# Reshaping a nanobody against a Propionispora HPr domain

The target is an HPr domain-containing protein from Propionispora, possibly a single domain of it. The site is a mostly helical surface with adjoining loops, where a histidine lies among hydrophobic and charged side chains.

Target sequence: MTRRSVEIISKNSLHPRRAAVFARAAGHFKCEIAVINGDYRVDGKSILGLISLEPQQGARIIIETDGEDEVRAVETLAKILEGQQI

Starting nanobody: QVQLQESGGGLVQPGGSLRLSCAASGSIDIFLMIGWYRQPPGKQREWVATIFSDGSTNYADSVKGRFAISRDNAKNTVYLQMNDLKPEDTAVYYCNAIDVNGFSWGQGTQVTVSS

Predicted structure:
Amino acid sequence: MTRRSVEIISKNSLHPRRAAVFARAAGHFKCEIAVINGDYRVDGKSILGLISLEPQQGARIIIETDGEDEVRAVETLAKILEGQQI
Amino acid sequence: QVQLQESGGGLVQPGGSLRLSCAASGSIDIFLMIGWYRQPPGKQREWVATIFSDGSTNYADSVKGRFAISRDNAKNTVYLQMNDLKPEDTAVYYCNAIDVNGFSWGQGTQVTVSS
Repeated sequence: MTRRSVEIISKNSLHPRRAAVFARAAGHFKCEIAVINGDYRVDGKSILGLISLEPQQGARIIIETDGEDEVRAVETLAKILEGQQI
Repeated sequence: QVQLQESGGGLVQPGGSLRLSCAASGSIDIFLMIGWYRQPPGKQREWVATIFSDGSTNYADSVKGRFAISRDNAKNTVYLQMNDLKPEDTAVYYCNAIDVNGFSWGQGTQVTVSS
């Protein structure tokens, strides 16, 4: 199991289009993927789950991956989330 | 906008081989990952294989050891070599490419494995 924390600078980080990119990328990995915002935990492969998180600016989102490809998954997904904050 | 076009599908007997191609209208270097999905008759689309920007690969358990994904950046093309084909590999195969801001799908190519 690997965890990575990403700070949300833009409130648009997981709006529907960006959530779709994240979920599609997550689909290329075997491992279980969760995205955590405080007390809320959602499936990182679920577009609807990701949209429901609605992180505030300054929130620290945790990406949690568990499985054979967990390290590559967490690195790639963190990069996507960081890239979406422009 | 990069367009993706799959080709190489067809009818093949069990145990046979096919090579699928995913040709991009522009450079494939911009993508974090390019992979293949398939949709069997009457089922949901499922992930098959991925090649990442660093050249590393990842495979679904059902195809590991039989399928090999590769890329040719000079031709802007990703390949899926399918060996030891089985009837359960019958599906429409789709190419999918992802960067940080978006993704693209091809239109699909039919693979039919039947005796």

All structures and binding effects here are computed, not measured, and may be mistaken. Residues are numbered sequentially along each chain, without an antibody scheme. Each trial changes the template, meaning the best binder so far.

## Asn96→Phe

Asn96 in the binder's CDR3 loop hydrogen-bonds to target His28. What happens with phenylalanine in its place?

Predicted affinity is lower. Phe96 rests against the histidine but cannot hydrogen-bond to it. Binder Tyr37 and Trp47 take up such bonds, while contacts with target Lys30 and Glu68 are lost. A small polar side chain seems to suit this spot better.

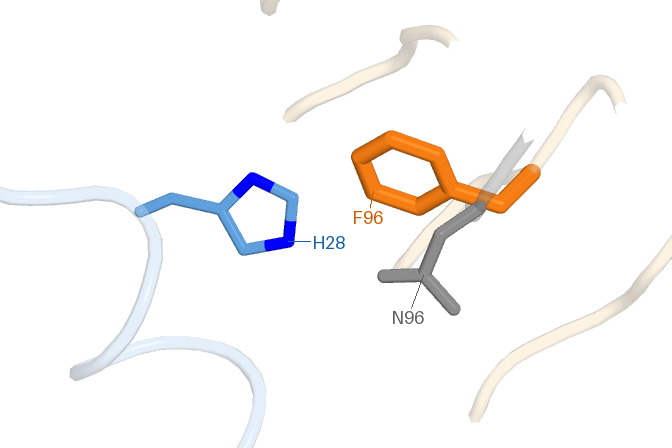
Asn96→Phe beside target His28, with the old side chain gray, the new one orange and target residues blue. In every panel, a dashed line is a polar contact in that particular model; the text counts only contacts that most of the models share.

## Phe103→Glu

How does glutamate compare with CDR3's Phe103, which lies against target Ala20, Val21 and Arg24?

The two rank about the same, so the template stays. Glu103 forms a salt bridge with target Arg24 but leaves the other two residues, probably an even trade of hydrophobic contact for charge pairing.

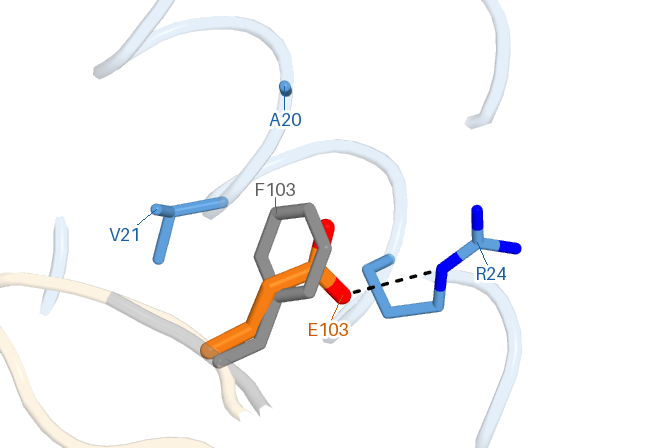
Phe103→Glu with target Ala20, Val21 and Arg24.

## Tyr59→His

Tyr59 in CDR2 only grazes target Lys30. What does histidine do there?

Predicted affinity is essentially unchanged, and tyrosine stays. His59 hydrogen-bonds to the lysine through its backbone, an interaction that needs no particular side chain.

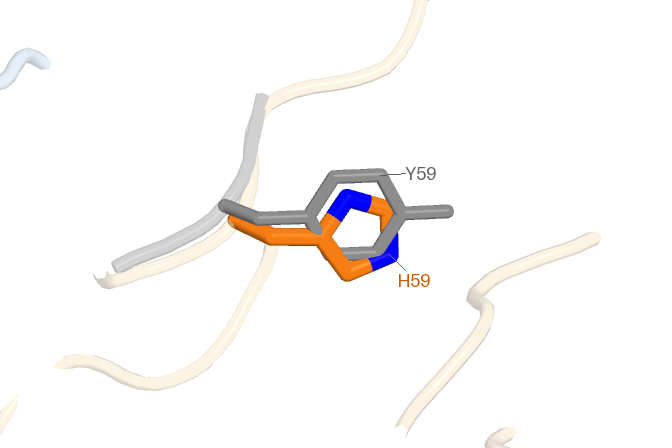
Tyr59→His, with no target residue near enough to be drawn.

## Met33→Trp/Thr57→Tyr

Met33 in CDR1 contacts target Ala25 and His28, while Thr57 in CDR2 has no steady partner. What if both become aromatic?

The variant ranks far lower and cannot be placed reliably on the target. Tryptophan may be too bulky for the space methionine fills, though neither change is tested alone.

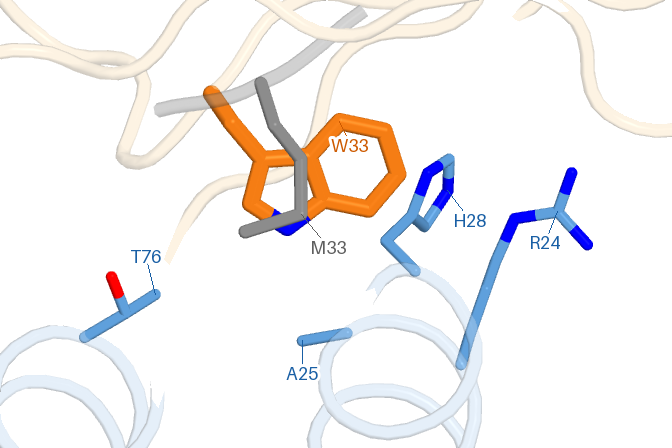
Met33→Trp with target Arg24, Ala25, His28 and Thr76.

## Ile98→Val

What comes of shortening CDR3's Ile98, which sits against target Arg24 and Ala25, to valine?

The design is predicted to bind more tightly and becomes the template. Val98 keeps both contacts. Binder Asn96 now packs against target His28, while binder Tyr37 and Asn58 lose contacts with it. The smaller side chain may let CDR3 settle closer.

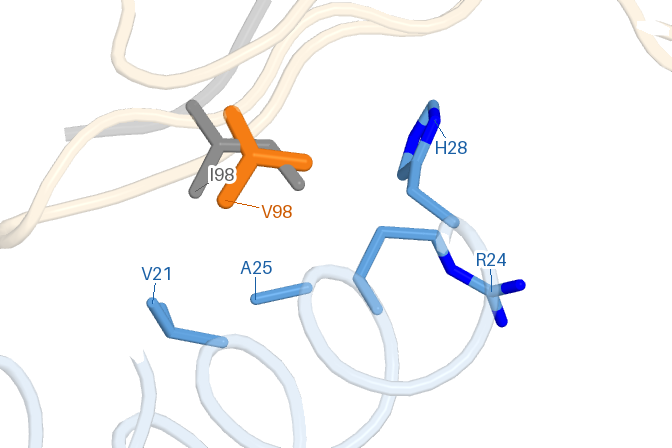
Ile98→Val with target Val21, Arg24, Ala25 and His28.

## Met33→Glu/Asp99→Leu

Binder Met33 now touches target Ala25, His28 and Phe29, and Asp99 in CDR3 brushes target Val21. How do glutamate and leucine fare in their places?

Predicted affinity is much lower, and no dependable binding mode emerges. Burying a charge at position 33 against a largely nonpolar patch is a plausible cause, but Leu99 may contribute.

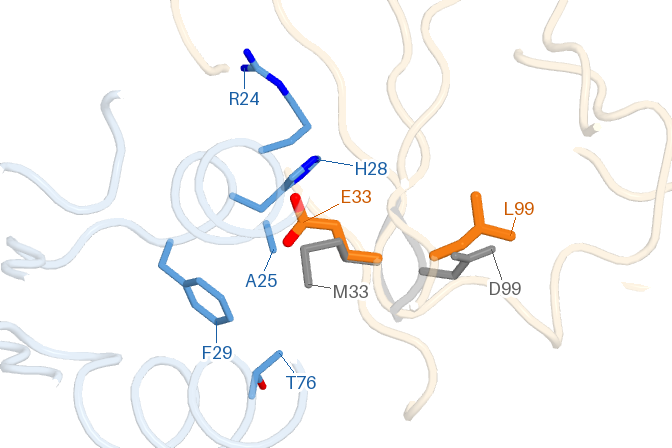
Met33→Glu/Asp99→Leu laid onto the template's pose, near target Ala25, His28 and Phe29.

## Thr50→Asn

Thr50 in CDR2 both packs against target His28 and hydrogen-bonds to it. What is the effect of another polar residue, asparagine?

This single change ranks far lower and leaves the pose uncertain. Polarity alone appears insufficient: threonine's branched shape probably positions its hydroxyl and methyl groups to fit the histidine.

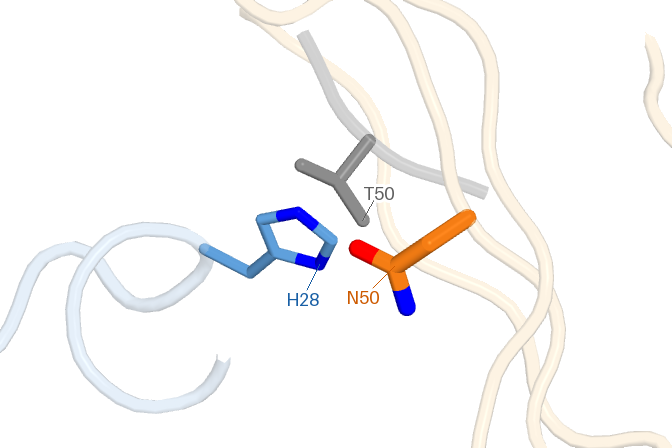
Thr50→Asn beside target His28.

## Phe52→Met/Phe103→Gln

Phe52 in CDR2 lies against target Phe29 and Arg72, and binder Phe103 covers target Ala20, Val21 and Arg24. What follows when both rings are replaced?

The variant is predicted to bind much more weakly, with no trustworthy placement. Since position 103 tolerates glutamate, suspicion falls more on losing the ring at 52, although the pair cannot prove it.

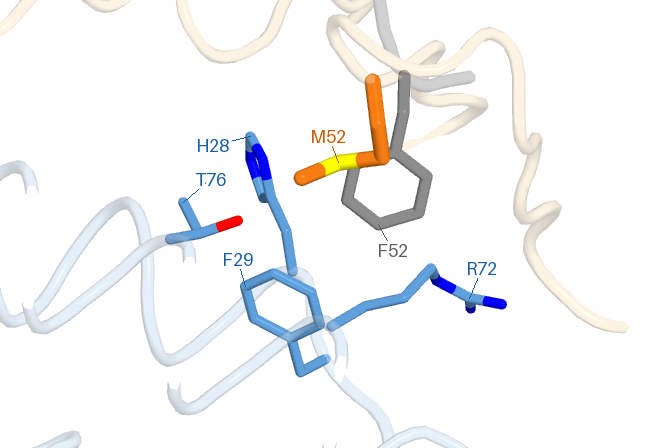
Phe52→Met with target His28, Phe29, Arg72 and Thr76.

## Asn58→Arg/Val98→Ile

Asn58 in CDR2 hydrogen-bonds to target Asp69, and binder Val98 meets target Arg24 and Ala25. What does arginine at 58 do alongside a return to isoleucine at 98?

The pair ranks far lower and has no clear pose. Ile98 is compatible with the starting interface, so arginine is the likelier cause, perhaps being too long here despite a charge that complements the aspartate.

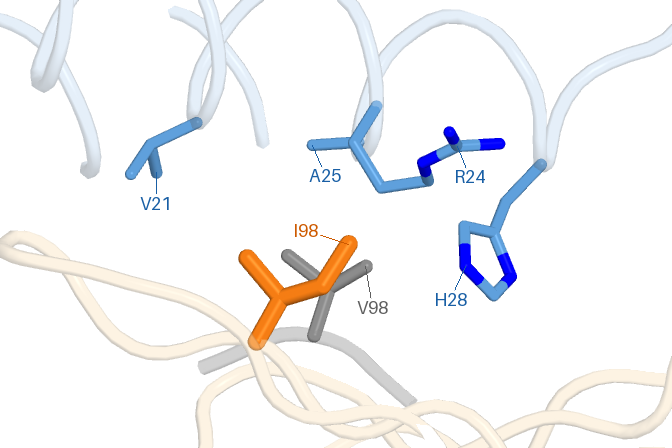
Val98→Ile with target Val21, Arg24, Ala25 and His28.

## Gly35→Asp/Tyr59→Phe

Gly35 in CDR1 just reaches target His28, as binder Tyr59 does target Lys30. What if they become aspartate and phenylalanine?

Predicted affinity is far lower. Asp35 forms a salt bridge with target Arg24 and a hydrogen bond to His28, while Phe59 has no steady contact. The binder shifts, parting its Leu32 from target Ile80 and its Met33 from target His28. Making room for aspartate may cost more than its bonds return.

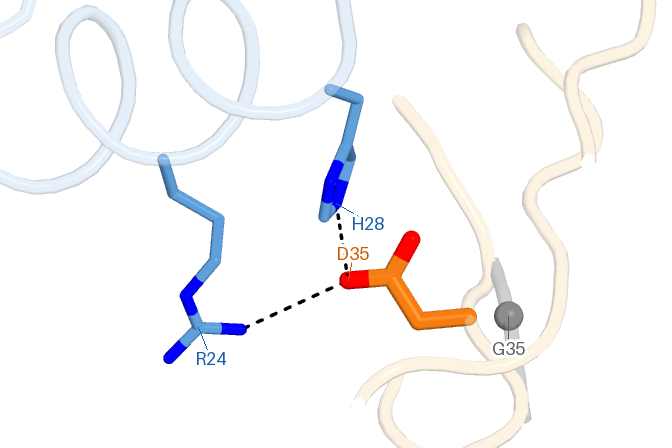
Gly35→Asp with target Arg24 and His28, the old binder laid onto the new pose.

## Asp54→Glu/Asp99→Gln

Asp54 in CDR2 forms a salt bridge with target Arg72, while binder Asp99 skims target Val21. How do the longer glutamate and glutamine compare?

The ranking hardly moves, and the template stays. Glu54 keeps the salt bridge and Gln99 remains peripheral, which probably explains the tie.

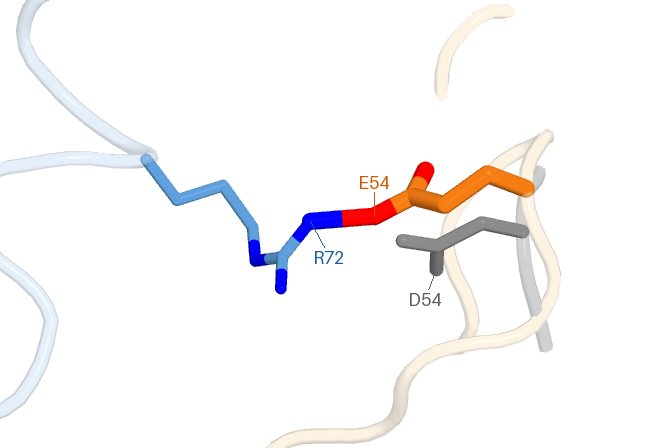
Asp54→Glu beside target Arg72.

## Ile34→Gln/Asn58→His

Ile34 in CDR1 has only marginal contact with target His28, whereas binder Asn58 hydrogen-bonds to target Asp69. What do glutamine and histidine bring?

The design is predicted to bind far more weakly, and its position is unresolved. Gln34 might disturb the nanobody's core, or His58 might spoil the hydrogen bond; the trial cannot separate them.

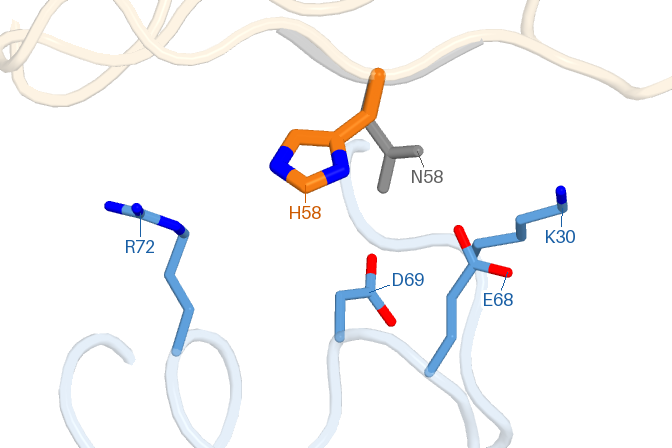
Asn58→His laid onto the template's pose, with target Lys30, Glu68, Asp69 and Arg72.

## Leu32→Phe/Phe103→Leu

Leu32 in CDR1 rests on target Ile80, and binder Phe103 on target Ala20, Val21 and Arg24. What happens when they swap side chains?

The swap ranks far lower. Both new residues keep the same partners, while binder Val98 loses touch with target Arg24 and binder Asn58 meets target Lys30. These contacts do not explain so large a drop.

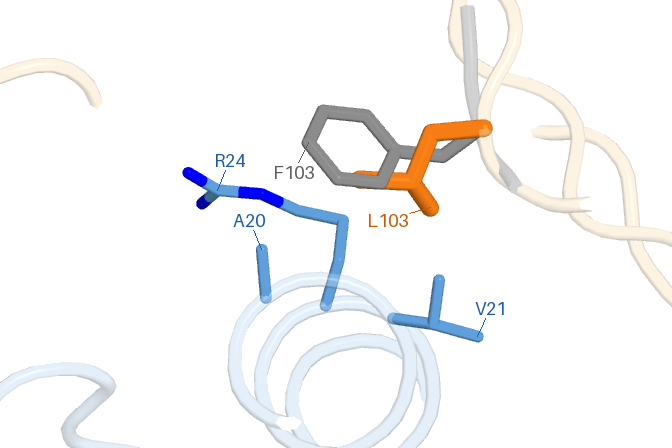
Phe103→Leu with target Ala20, Val21 and Arg24.

## Met33→Tyr/Asp54→Trp

Binder Met33 nestles against target Ala25, His28 and Phe29, and binder Asp54 pairs with target Arg72. How do aromatic rings fare at these positions?

Predicted affinity is much lower, with no reliable pose. Crowding at 33 would fit the earlier tryptophan result, but Trp54 also removes the charge needed for the salt bridge.

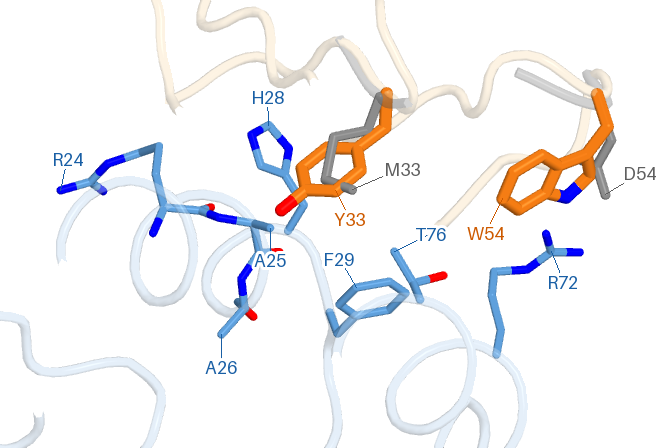
Met33→Tyr/Asp54→Trp laid onto the template's pose, near target Ala25, His28, Phe29 and Arg72.

## Thr50→Asn/Val98→Ile

Binder Thr50 hydrogen-bonds to target His28, and binder Val98 contacts target Arg24 and Ala25. What does asparagine at 50 do with isoleucine back at 98?

The variant ranks far lower and lacks a convincing pose. Asn50 does the same alone, so it probably accounts for most of the loss.

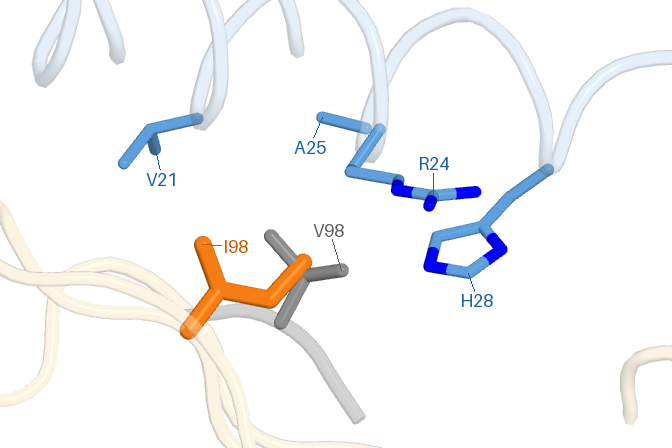
Val98→Ile among target Val21, Arg24, Ala25 and His28.

## Met33→Leu/Asn101→Phe

Binder Met33 contacts target Ala25, His28 and Phe29, while Asn101 in CDR3 scarcely reaches target Val21. What if they become leucine and phenylalanine?

Predicted affinity is higher, and both changes enter the template. Leu33 holds target Ala25 and His28, Phe101 lies against target Gln84, and binder Val100 reaches target Gly83. Binder Tyr37 and Asn58 regain contacts with target His28. A compact fit at 33, wider CDR3 coverage, or both may be responsible.

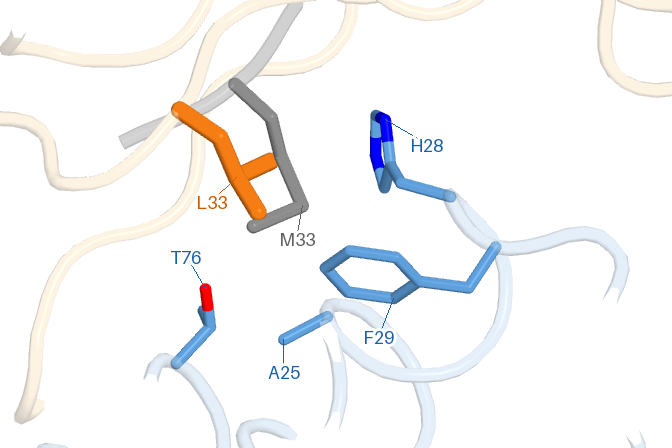
Met33→Leu with target Ala25, His28, Phe29 and Thr76.

## Gly35→Pro/Asp99→Ala

Binder Gly35 and Asp99 lightly touch target His28 and Val21, respectively. What is the effect of proline and alanine?

The design ranks much lower. Pro35 presses on the histidine and Ala99 stays marginal, but hydrogen bonds from binder Tyr37 to the target Gly27 backbone and from binder Asn58 to target Asp69 disappear. As with aspartate, a side chain at 35 may displace its neighbours.

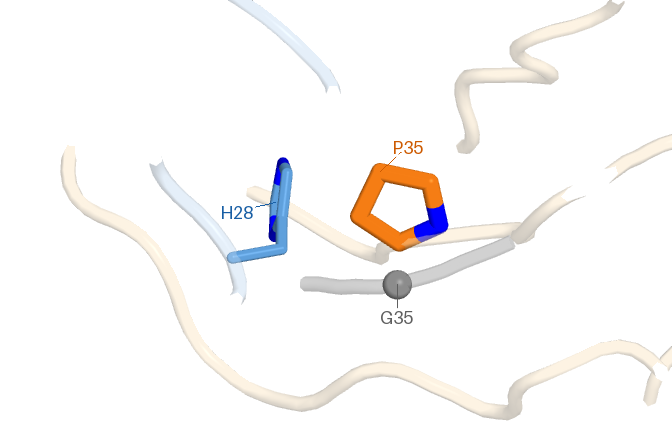
Gly35→Pro beside target His28.

## Phe103→Glu

Binder Phe103 still covers target Ala20, Val21 and Arg24. How does glutamate compare now that the template has Val98, Leu33 and Phe101?

Predicted affinity is about the same, so phenylalanine stays. Glu103 again gives up two hydrophobic partners for a salt bridge with target Arg24, apparently a balanced exchange in both settings.

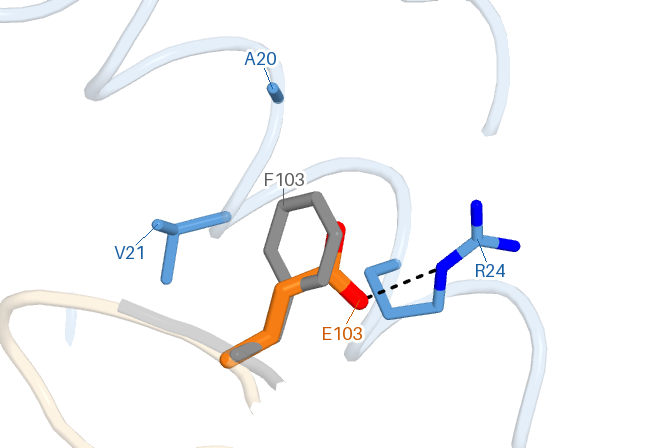
Phe103→Glu beside target Ala20, Val21 and Arg24.

## Ser56→Gly/Gly102→Ser

Ser56 in CDR2 hydrogen-bonds to target Arg72, and Gly102 in CDR3 grazes target Val21. What comes of exchanging the two residues?

The variant is predicted to bind more tightly and becomes the template. Gly56 loses the hydrogen bond, and Ser102 still only skims the valine. The contacts do not explain the gain; altered loop flexibility is one possibility.

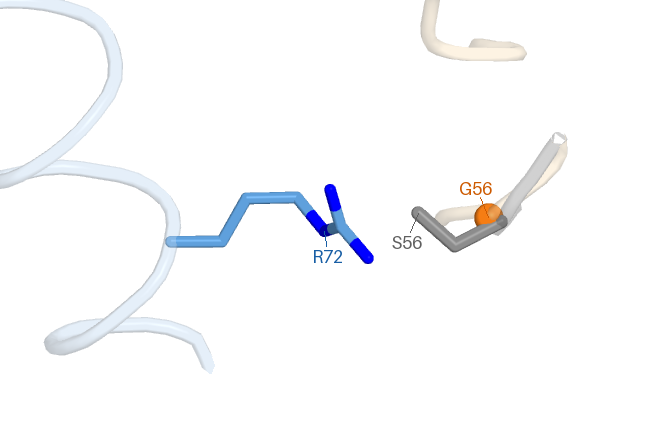
Ser56→Gly beside target Arg72.

## The resulting design

The best design carries Met33→Leu/Ser56→Gly/Ile98→Val/Asn101→Phe/Gly102→Ser. It ranks far higher than the start, and its interface is predicted with confidence.

Final sequence: QVQLQESGGGLVQPGGSLRLSCAASGSIDIFLLIGWYRQPPGKQREWVATIFSDGGTNYADSVKGRFAISRDNAKNTVYLQMNDLKPEDTAVYYCNAVDVFSFSWGQGTQVTVSS

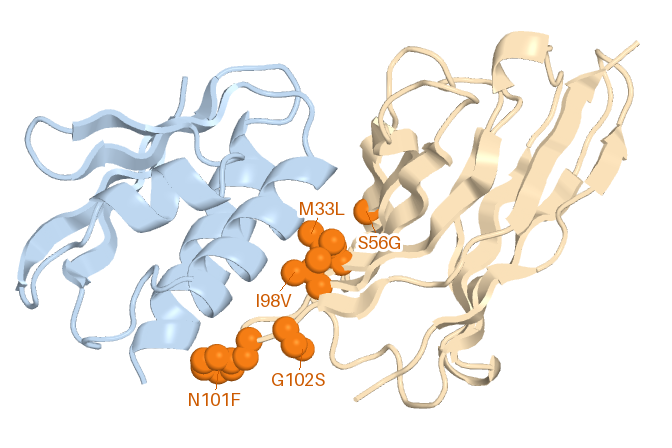
The final complex, with the target pale blue, the binder pale orange and side chains that differ from the start as orange spheres.

## What does this target want from a binder?

The predictions favor a close fit around target His28: small hydrogen-bonding residues at binder Thr50 and Asn96, a medium aliphatic side chain at 33, and glycine at 35, with framework Tyr37 and Trp47 alongside.

In CDR2, the favored design sets Phe52 against target Phe29 and Arg72, bonds Asn58 to target Asp69, and accepts either acid at 54. In CDR3, valine is preferred to isoleucine at 98, Val100 and Phe101 reach target Gln84, and either phenylalanine or glutamate at 103 suits target Arg24. Leu33 with Phe101, and Gly56 with Ser102, are supported only as pairs.

The predictions argue against binder Asn50 and Phe96. Paired changes also cast doubt on aromatic or acidic residues at 33, side chains at 35, larger residues at 58, losing the ring at 52, and swapping 32 with 103. A new contact seems to help little if it unsettles the surrounding fit.